# Side-chain replacements in a minibinder against a VapC toxin

The starting design was a 70-residue minibinder modelled against a VapC family toxin from a type II toxin-antitoxin system of Cyanophyceae. Its first strand paired with the target's backbone, flanked by contacts from its loops and helix. All structures and binding effects described here were computed by a structure prediction model, not measured.

Target sequence: MTQTRLFLDTNVLVYAHDASSQHHDTSAALLSAIFAREFSGVIAEQNLFELYRILTNPIAMKNKPLTAEEAKALIETVYLGGVFQVVYLTQPILHQAFSLAVQRNIIVAGAINIGSRQVV

Starting binder: DDFTLTDEDGNSYLRVYLLDENNDAYIGIIVTFDKDGNLLSVQILPFEEPDDPDTEPIIERVLRILLGIV

A model of the two together, with the target as the first chain:
């Protein structure tokens, strides 16, 4: 009937596109399962901004960052091509994110980044 | 700046959430590894108690992927 909906944290997205990561194969396999329609993929817009920032950062990518053009092409193809549902920040989403932060006793790093990094 | 994918002890996290039709998370799956790549923990975080009998098989499918078990 309905596919299981998986929300992927930014770390999973980064690992899936970083072949040097120890978590690359498992994270890429999760993306592959979503593209095979075994699951429905969901991500937030802030996760995509964070993904772009990390992928283009030489410190984060151990001196092998993507160019701006490469990161743009990756995000547009993989995440904006219609397979993933992209969720935009709304007041209900903010309430949920802050509730999770309280449950986890996690410091929120910027209001936009709640669902991608600090909540979990 | 916040470019680090690991915590201050070098632990890395794989986080996936199962969402309902309203995009409300009902299960969080968090797999944690230490700096040497050893599995530290698997956390299944229920935000509501699920009554759906299909929930456990779904969690297992996701975990097998996150743990590299085929």
């Amino acid at each position: 009937m309905t596919q299981t909906r998986l929300f992927l944290d930014t770390n999973v997205l980064v690992y899936a596109h970083d072949a040097s990561s120890q978590h690359h194969d498992t994270s890429a396999a999760l993306l592959s399962a979503i593209f095979a329609r075994e699951f429905s993929g969901v991500i937030a817009e802030q996760n995509l901004f964070e993904l772009y920032r990390i992928l283009t950062n030489p410190i984060a990518m151990k001196n092998k960052p993507l160019t701006a053009e490469e990161a743009k092409a990756l995000i547009e193809t993989v995440y904006l091509g219609g397979v993933f549902q992209v969720v935009y920040l709304t007041q209900p989403i903010l309430h949920q994110a802050f509730s999770l932060a309280v449950q986890r006793n996690i410091i929120v790093a910027g209001a936009i980044n709640i669902g991608s990094r600090q909540v979990v | 700046d916040d470019f680090t994918l690991t915590d201050e002890d070098g632990n890395s996290y794989l986080r996936v959430y199962l969402l309902d039709e309203n995009n409300d998370a009902y299960i969080g799956i968090i797999v944690t590894f230490d700096k040497d790549g050893n599995l530290l923990s698997v956390q299944i975080l229920p935000f509501e108690e699920p009554d759906d009998p299909d929930t456990e098989p779904i969690i297992e499918r996701v975990l097998r992927i996150l743990l590299g078990i085929v």

Binder residues Arg15, Tyr17 and Leu19 formed backbone hydrogen bonds with target Asp9, Phe7 and Arg5, respectively. From the binder's helix, Arg61, Val62 and Ile65 gathered around target Phe39. Each new design was made from, and compared with, the best so far, called the incumbent. Residues below belong to the binder unless assigned to the target.

## Leu19Val and Leu45Ile

Leu19, in the pairing strand, rested against target Phe7 and Val42, while Leu45, in the third strand, had no steady target contact. The predicted effect on binding was favorable, and this design became the incumbent.

Val19 kept the backbone bond to target Arg5 and now lay against that residue instead. Ile45 made no lasting contact, and Arg61 lost its hydrogen bond to the backbone of target Glu38. Valine and isoleucine both suit strands, so either might have steadied the sheet.

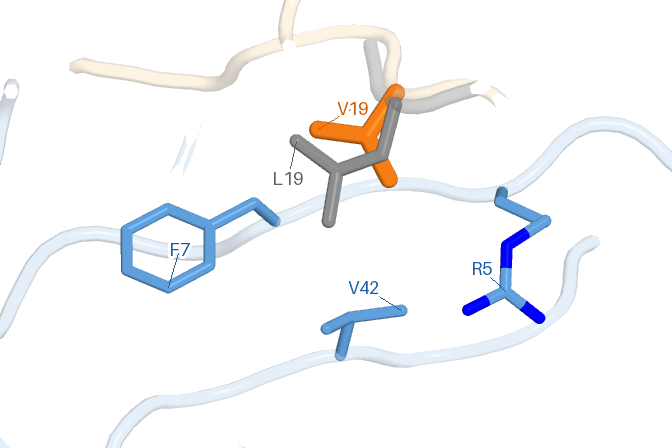
Leu19Val beside target Arg5, Phe7 and Val42, with the old side chain gray, the new one orange and target residues blue. Each close-up shows one of several predicted models, with close polar atoms joined by dashes; only those that persist from model to model count as bonds in the text.

## Asp54Arg and Ile58Ala

In the helix, Asp54 had no regular partner and Ile58 touched target Thr4. Where these replacements were made, predicted affinity was preserved, and the incumbent stayed.

Arg54 grazed target Met1 and Thr2. Ala58 still reached target Thr4, suggesting that this contact needed little bulk.

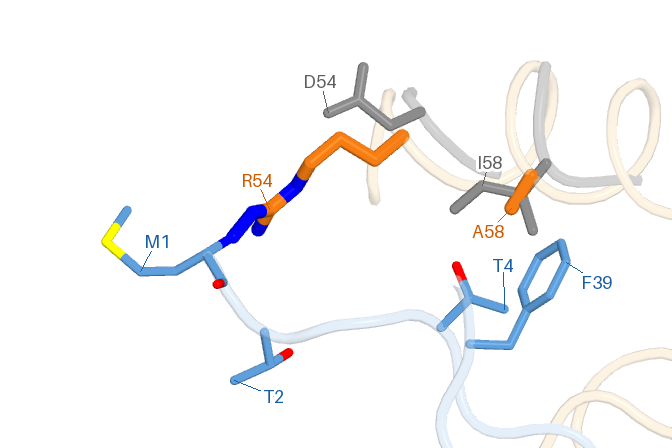
Asp54Arg and Ile58Ala near target Met1, Thr2, Thr4 and Phe39.

## Phe47Tyr and Asp51Thr

Of these loop residues, Phe47 leaned on target Arg117 and Asp51 lacked a stable contact. With both replacements present, the modelled grip held, and neither was retained.

Tyr47 only brushed target Gln118, and Thr51 found no partner. The added hydroxyl apparently gained nothing here.

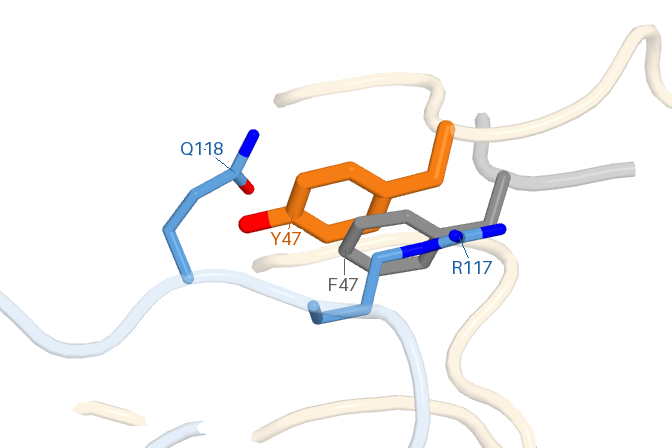
Phe47Tyr near target Arg117 and Gln118.

## Asp24Val, Ile58Thr and Ile69Leu

Loop residue Asp24 lay against target Arg117, Ile58 met target Thr4, and Ile69 sat outside the interface. The model expected binding to stay about level, so the incumbent stood.

Val24 skimmed target Gly115 and Ser116, Thr58 kept the existing contact, and Leu69 made none. The acid at position 24 seemed dispensable.

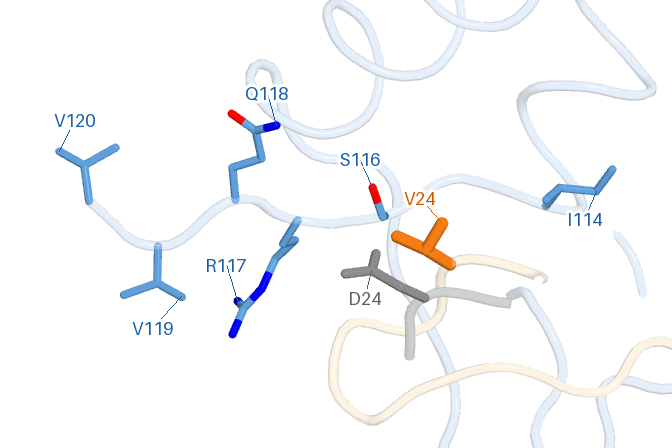
Asp24Val beside target Ser116, Arg117 and Gln118.

## Val16Ser and Ile58Thr

Val16, in the pairing strand, contacted target Leu6 and Leu8, while Ile58 adjoined target Thr4. These replacements left the predicted hold much as it was and were not kept.

Ser16 lost target Leu8, and Leu18 lost target Leu6. However, Thr58 hydrogen-bonded to target Thr4 and reached target Phe39, and Leu66 met target Leu30. Gains and losses may have cancelled.

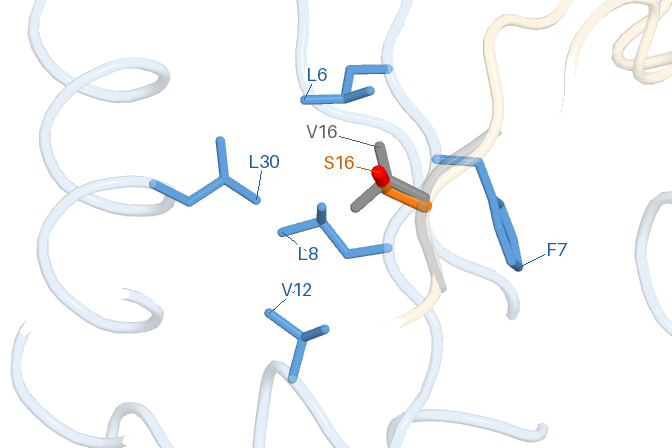
Val16Ser near target Leu6, Leu8 and Val12.

## Leu5Phe and Arg15Ile

Loop residue Leu5 nestled among target Asn11, Val14, Tyr15 and Ile54, its backbone hydrogen-bonding to the asparagine and tyrosine. Arg15 paired with target Asp9 through both backbone and salt bridge. The replacements rendered the binder less potent in the prediction and were dropped.

Phe5 retained only target Val14 and Ile54. Ile15 still touched target Asp9, but without the charge pair or backbone bond. Lost polar anchoring at either site could explain the decline.

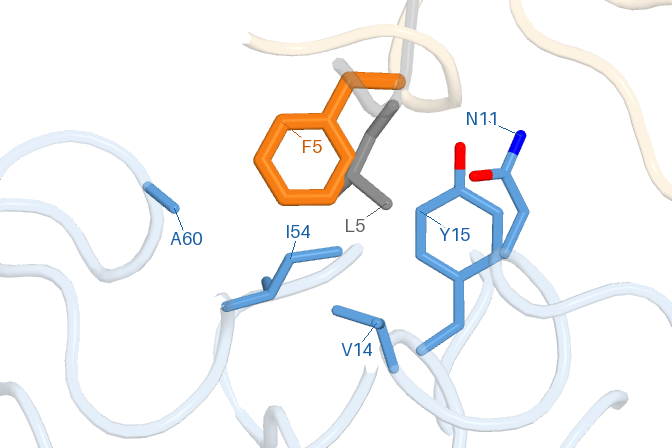
Leu5Phe among target Asn11, Val14, Tyr15 and Ile54.

## Tyr13Phe, Asp24Val and Phe47Tyr

Tyr13, in the first strand, lightly touched target Asn11 and Tyr15, while Asp24 and Phe47 both adjoined target Arg117. The computed verdict on binding was favorable, and all three replacements entered the incumbent.

Phe13 remained peripheral, but Val24 now met target Leu100 and Tyr47 lay against target Arg104. A nonpolar pairing and an aromatic ring beside arginine are both plausible gains. Yet each loop replacement had appeared earlier without benefit, so the cause could have been their combination, Phe13, or both.

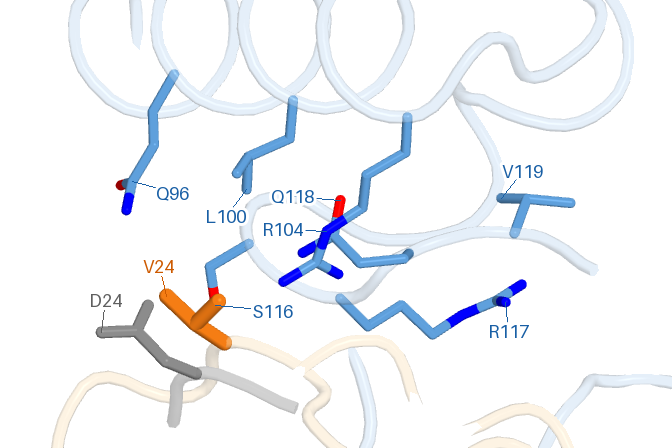
Asp24Val near target Leu100, Arg104 and Arg117.

## Asp1His, Val16Tyr and Asn23Lys

Asp1 made a backbone hydrogen bond to target Arg53, and Val16 touched target Leu6 and Leu8. Loop residue Asn23 hydrogen-bonded to target Arg5 and contacted target Val87. With these replacements, predicted affinity fell steeply, and the design was discarded.

The model could not place the binder reliably. Tyrosine may have crowded a site that had accepted valine and serine, or lysine may have been repelled by target Arg5.

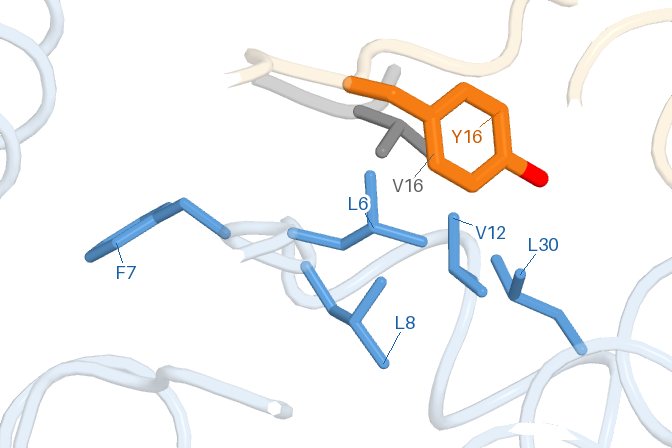
Val16Tyr near target Leu6, Leu8 and Leu30.

## Leu14Lys, Asp54Arg and Ile58Ala

Leu14, in the first strand, lay against target Val12, Tyr15 and His23. Asp54 was unpartnered, and Ile58 touched target Thr4. With all three replaced, the modelled grip held, and the incumbent remained.

Lys14 kept the leucine's contacts, probably through its hydrocarbon stem, and hydrogen-bonded to target Thr26. Arg54 bonded to the backbone of target Thr2, and Ala58 still met target Thr4. The extra hydrogen bonds brought no evident net gain.

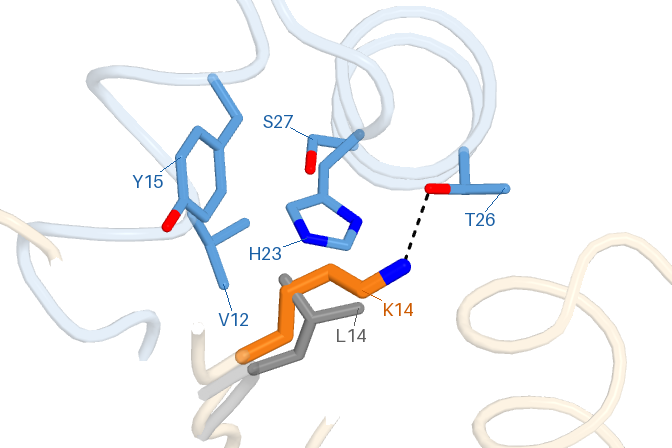
Leu14Lys among target Val12, Tyr15, His23 and Thr26.

## Glu8Lys and Gly28Gln

Neither Glu8, in a loop, nor Gly28, in the second strand, consistently touched the target. For these replacements, the model expected binding to fall, and they were set aside.

Neither new side chain engaged the target, though Leu18 lost target Thr4. The contacts offered little explanation; glutamine might have strained the binder where glycine had left room.

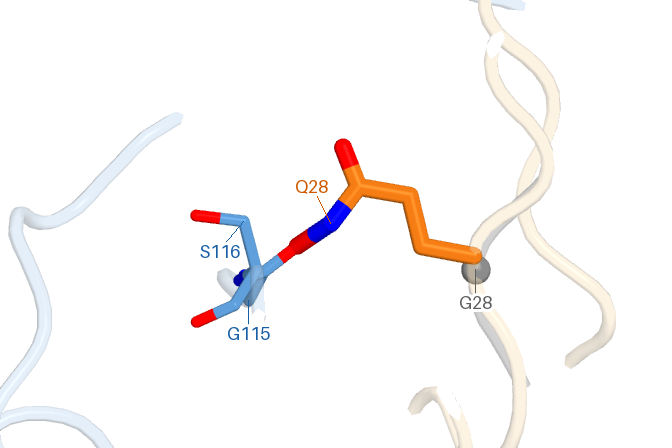
Gly28Gln near target Gly115 and Ser116.

## Asp20Ala, Phe33Leu and Ile65Val

The backbone of loop residue Asp20 bonded to target Arg5. Phe33, in the second strand, touched target His23, and Ile65 met target Ala29, Leu30 and Phe39. The replacements left the predicted hold far looser and were not adopted.

All three smaller residues kept their partners. Elsewhere, Leu14 and Leu66 reached target Thr26, but Leu5 lost its bond to target Asn11, Leu18 left target Thr4, and Arg61 lost its salt bridge to target Glu38. Reduced bulk may have unsettled the wider interface.

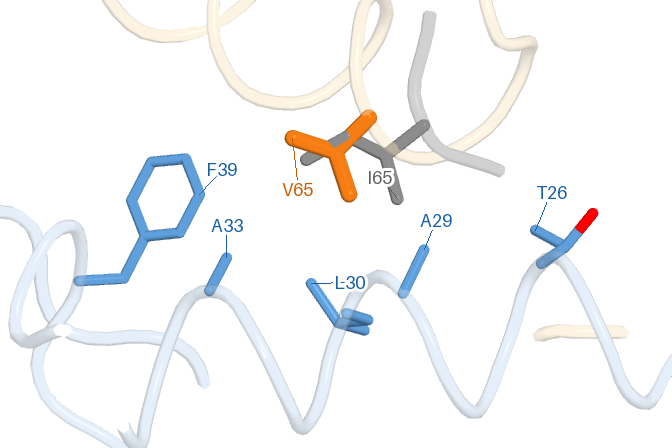
Ile65Val beside target Ala29, Leu30 and Phe39.

## Thr32Lys and Asp54Arg

Thr32, in the second strand, and Asp54, in the helix, both lacked steady target contacts. Their replacement rendered the modelled binder neither more nor less potent, and the incumbent stood.

Lys32 stayed unengaged, while Arg54 rested on target Met1, a chain end that probably offered little anchorage.

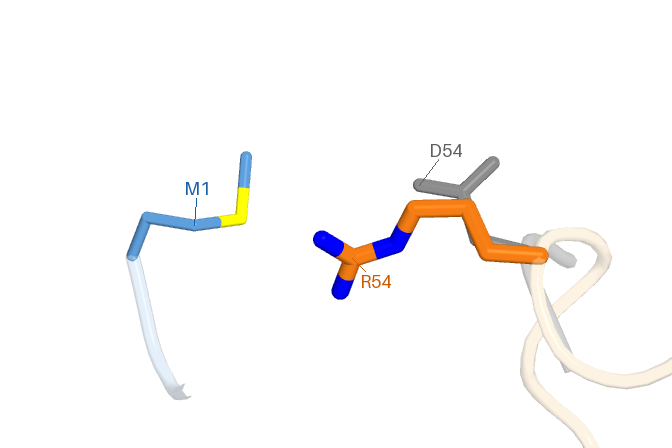
Asp54Arg beside target Met1.

## Leu14Lys and Asp54Arg

Leu14 contacted target Val12, Tyr15 and His23, while Asp54 had no partner. The predicted effect on binding was neutral, and neither replacement was carried forward.

Lys14 again kept those contacts and bonded to target Thr26, and Arg54 touched target Met1. Since the pair had behaved similarly alongside Ile58Ala, the side chain at position 58 appeared to matter little.

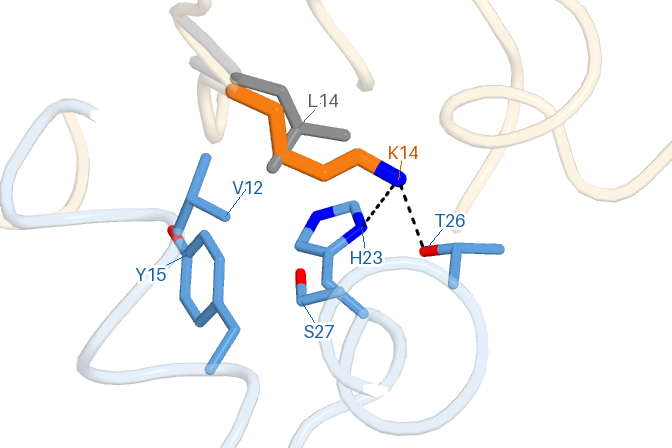
Leu14Lys near target Tyr15, His23 and Thr26.

## Glu21Arg, Ala25Asp and Tyr47Phe

Among these loop residues, Glu21 grazed target Arg5, Ala25 bonded through its backbone to target Arg104, and Tyr47 leaned on that same arginine. Where these replacements were made, predicted affinity slipped, so the incumbent stayed.

Asp25 traded the backbone bond for salt bridges to target Arg104 and Arg117, while Arg21 and Phe47 kept their predecessors' contacts. The new bridges evidently did not offset some cost, perhaps like charges near target Arg5 or the missing tyrosine hydroxyl.

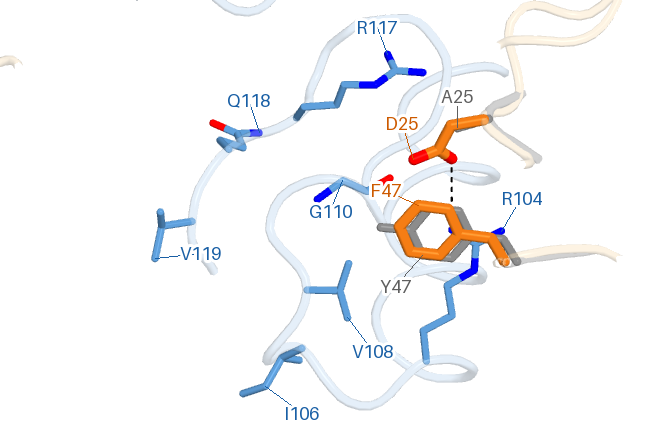
Ala25Asp and Tyr47Phe near target Arg104 and Arg117.

## Ser12Asn, Val24Lys and Gly37Thr

Ser12, in the first strand, hydrogen-bonded to target His23. In the loops, Val24 touched target Leu100 and Gly37 brushed target Gln22. With these replacements present, the modelled grip loosened greatly, and they were abandoned.

No trustworthy binding arrangement emerged. Lysine may have been ill suited to the neighborhood of target Leu100 and Arg104, or threonine may have distorted the glycine's loop.

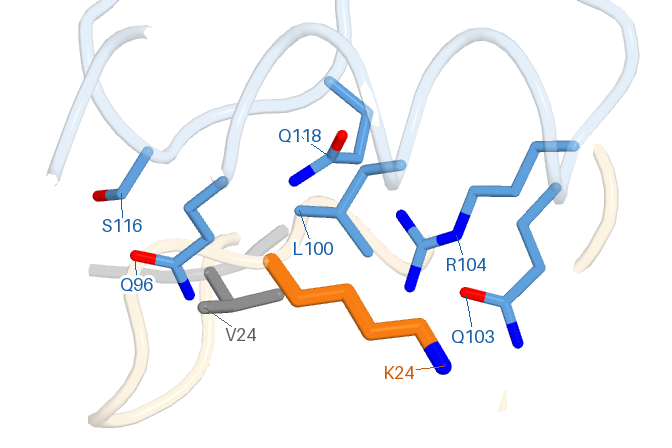
Val24Lys, overlaid on the incumbent's pose, near target Leu100 and Arg104.

## Leu14Lys and Gly28Gln

Leu14 sat against target Val12, Tyr15 and His23, whereas Gly28 made no lasting contact. For this pair, the model expected binding to fall sharply, and the incumbent remained.

The binder shifted, leaving both new residues without steady partners and breaking the bonds from Leu5 to target Asn11 and Arg61 to target Glu38. Lys14 had been tolerated twice, whereas Gln28 had already accompanied a decline. Glutamine was therefore the likelier cause, possibly aggravated by the lysine.

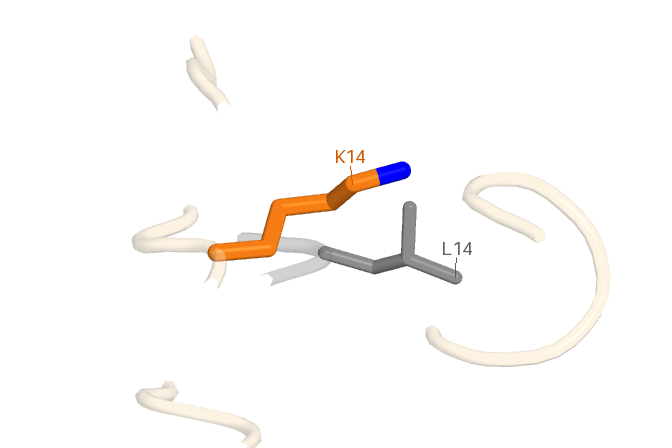
Leu14Lys, with the old binder overlaid on the new pose and no target residue close enough to draw.

## Phe13His, Tyr47Gln and Ile65Val

Phe13 skimmed target Asn11 and Tyr15, Tyr47 rested on target Arg104, and Ile65 contacted target Ala29, Leu30 and Phe39. These replacements left the predicted hold much looser and were not kept.

The binder moved. His13 stayed peripheral, Gln47 disengaged, Val65 lost target Phe39, and the Arg61 salt bridge disappeared. That bridge had also broken in the other Val65 design, hinting that isoleucine supported the helix's position, although Ile65Val was never tested alone.

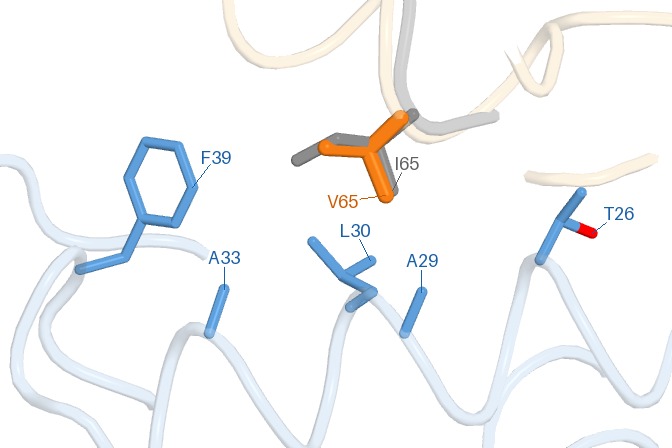
Ile65Val near target Ala29, Leu30 and Phe39.

## The resulting binder

The best design carried Tyr13Phe, Leu19Val, Asp24Val, Leu45Ile and Phe47Tyr. Its interface was modelled with confidence, and it was predicted to bind better than the starting design.

Final binder: DDFTLTDEDGNSFLRVYLVDENNVAYIGIIVTFDKDGNLLSVQIIPYEEPDDPDTEPIIERVLRILLGIV

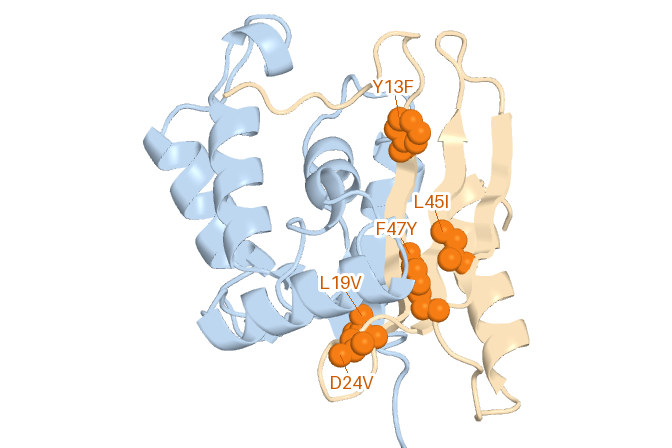
The final complex, with the target pale blue, the binder pale orange and side chains that differ from the start as orange spheres.

## What the predictions favor for this target

The predictions favored a binder strand paired with target Arg5, Phe7 and Asp9, with arginine at position 15 for the salt bridge and a compact residue at 16. Around it, they favored Leu5 beside target Asn11 and Val14, Ser12 and Phe33 at target His23, and Asn23 at target Arg5. Position 14 accepted leucine or lysine while Gly28 remained.

On the helix, the preferred arrangement paired Arg61 with target Glu38 and set nonpolar Val62 and Ile65 against target Phe39, while positions 54 and 58 were permissive. In the loops, it placed nonpolar Val24 at target Leu100, with aromatic Tyr47 and acidic Glu48 at target Arg104.

Because replacements came in groups, these preferences remain inferences. The predictions argued against enlarging positions 5, 16 or 28, shrinking Ile65, removing the charge at 15, and placing positive side chains at 21, 23 or 24, near the target's arginines.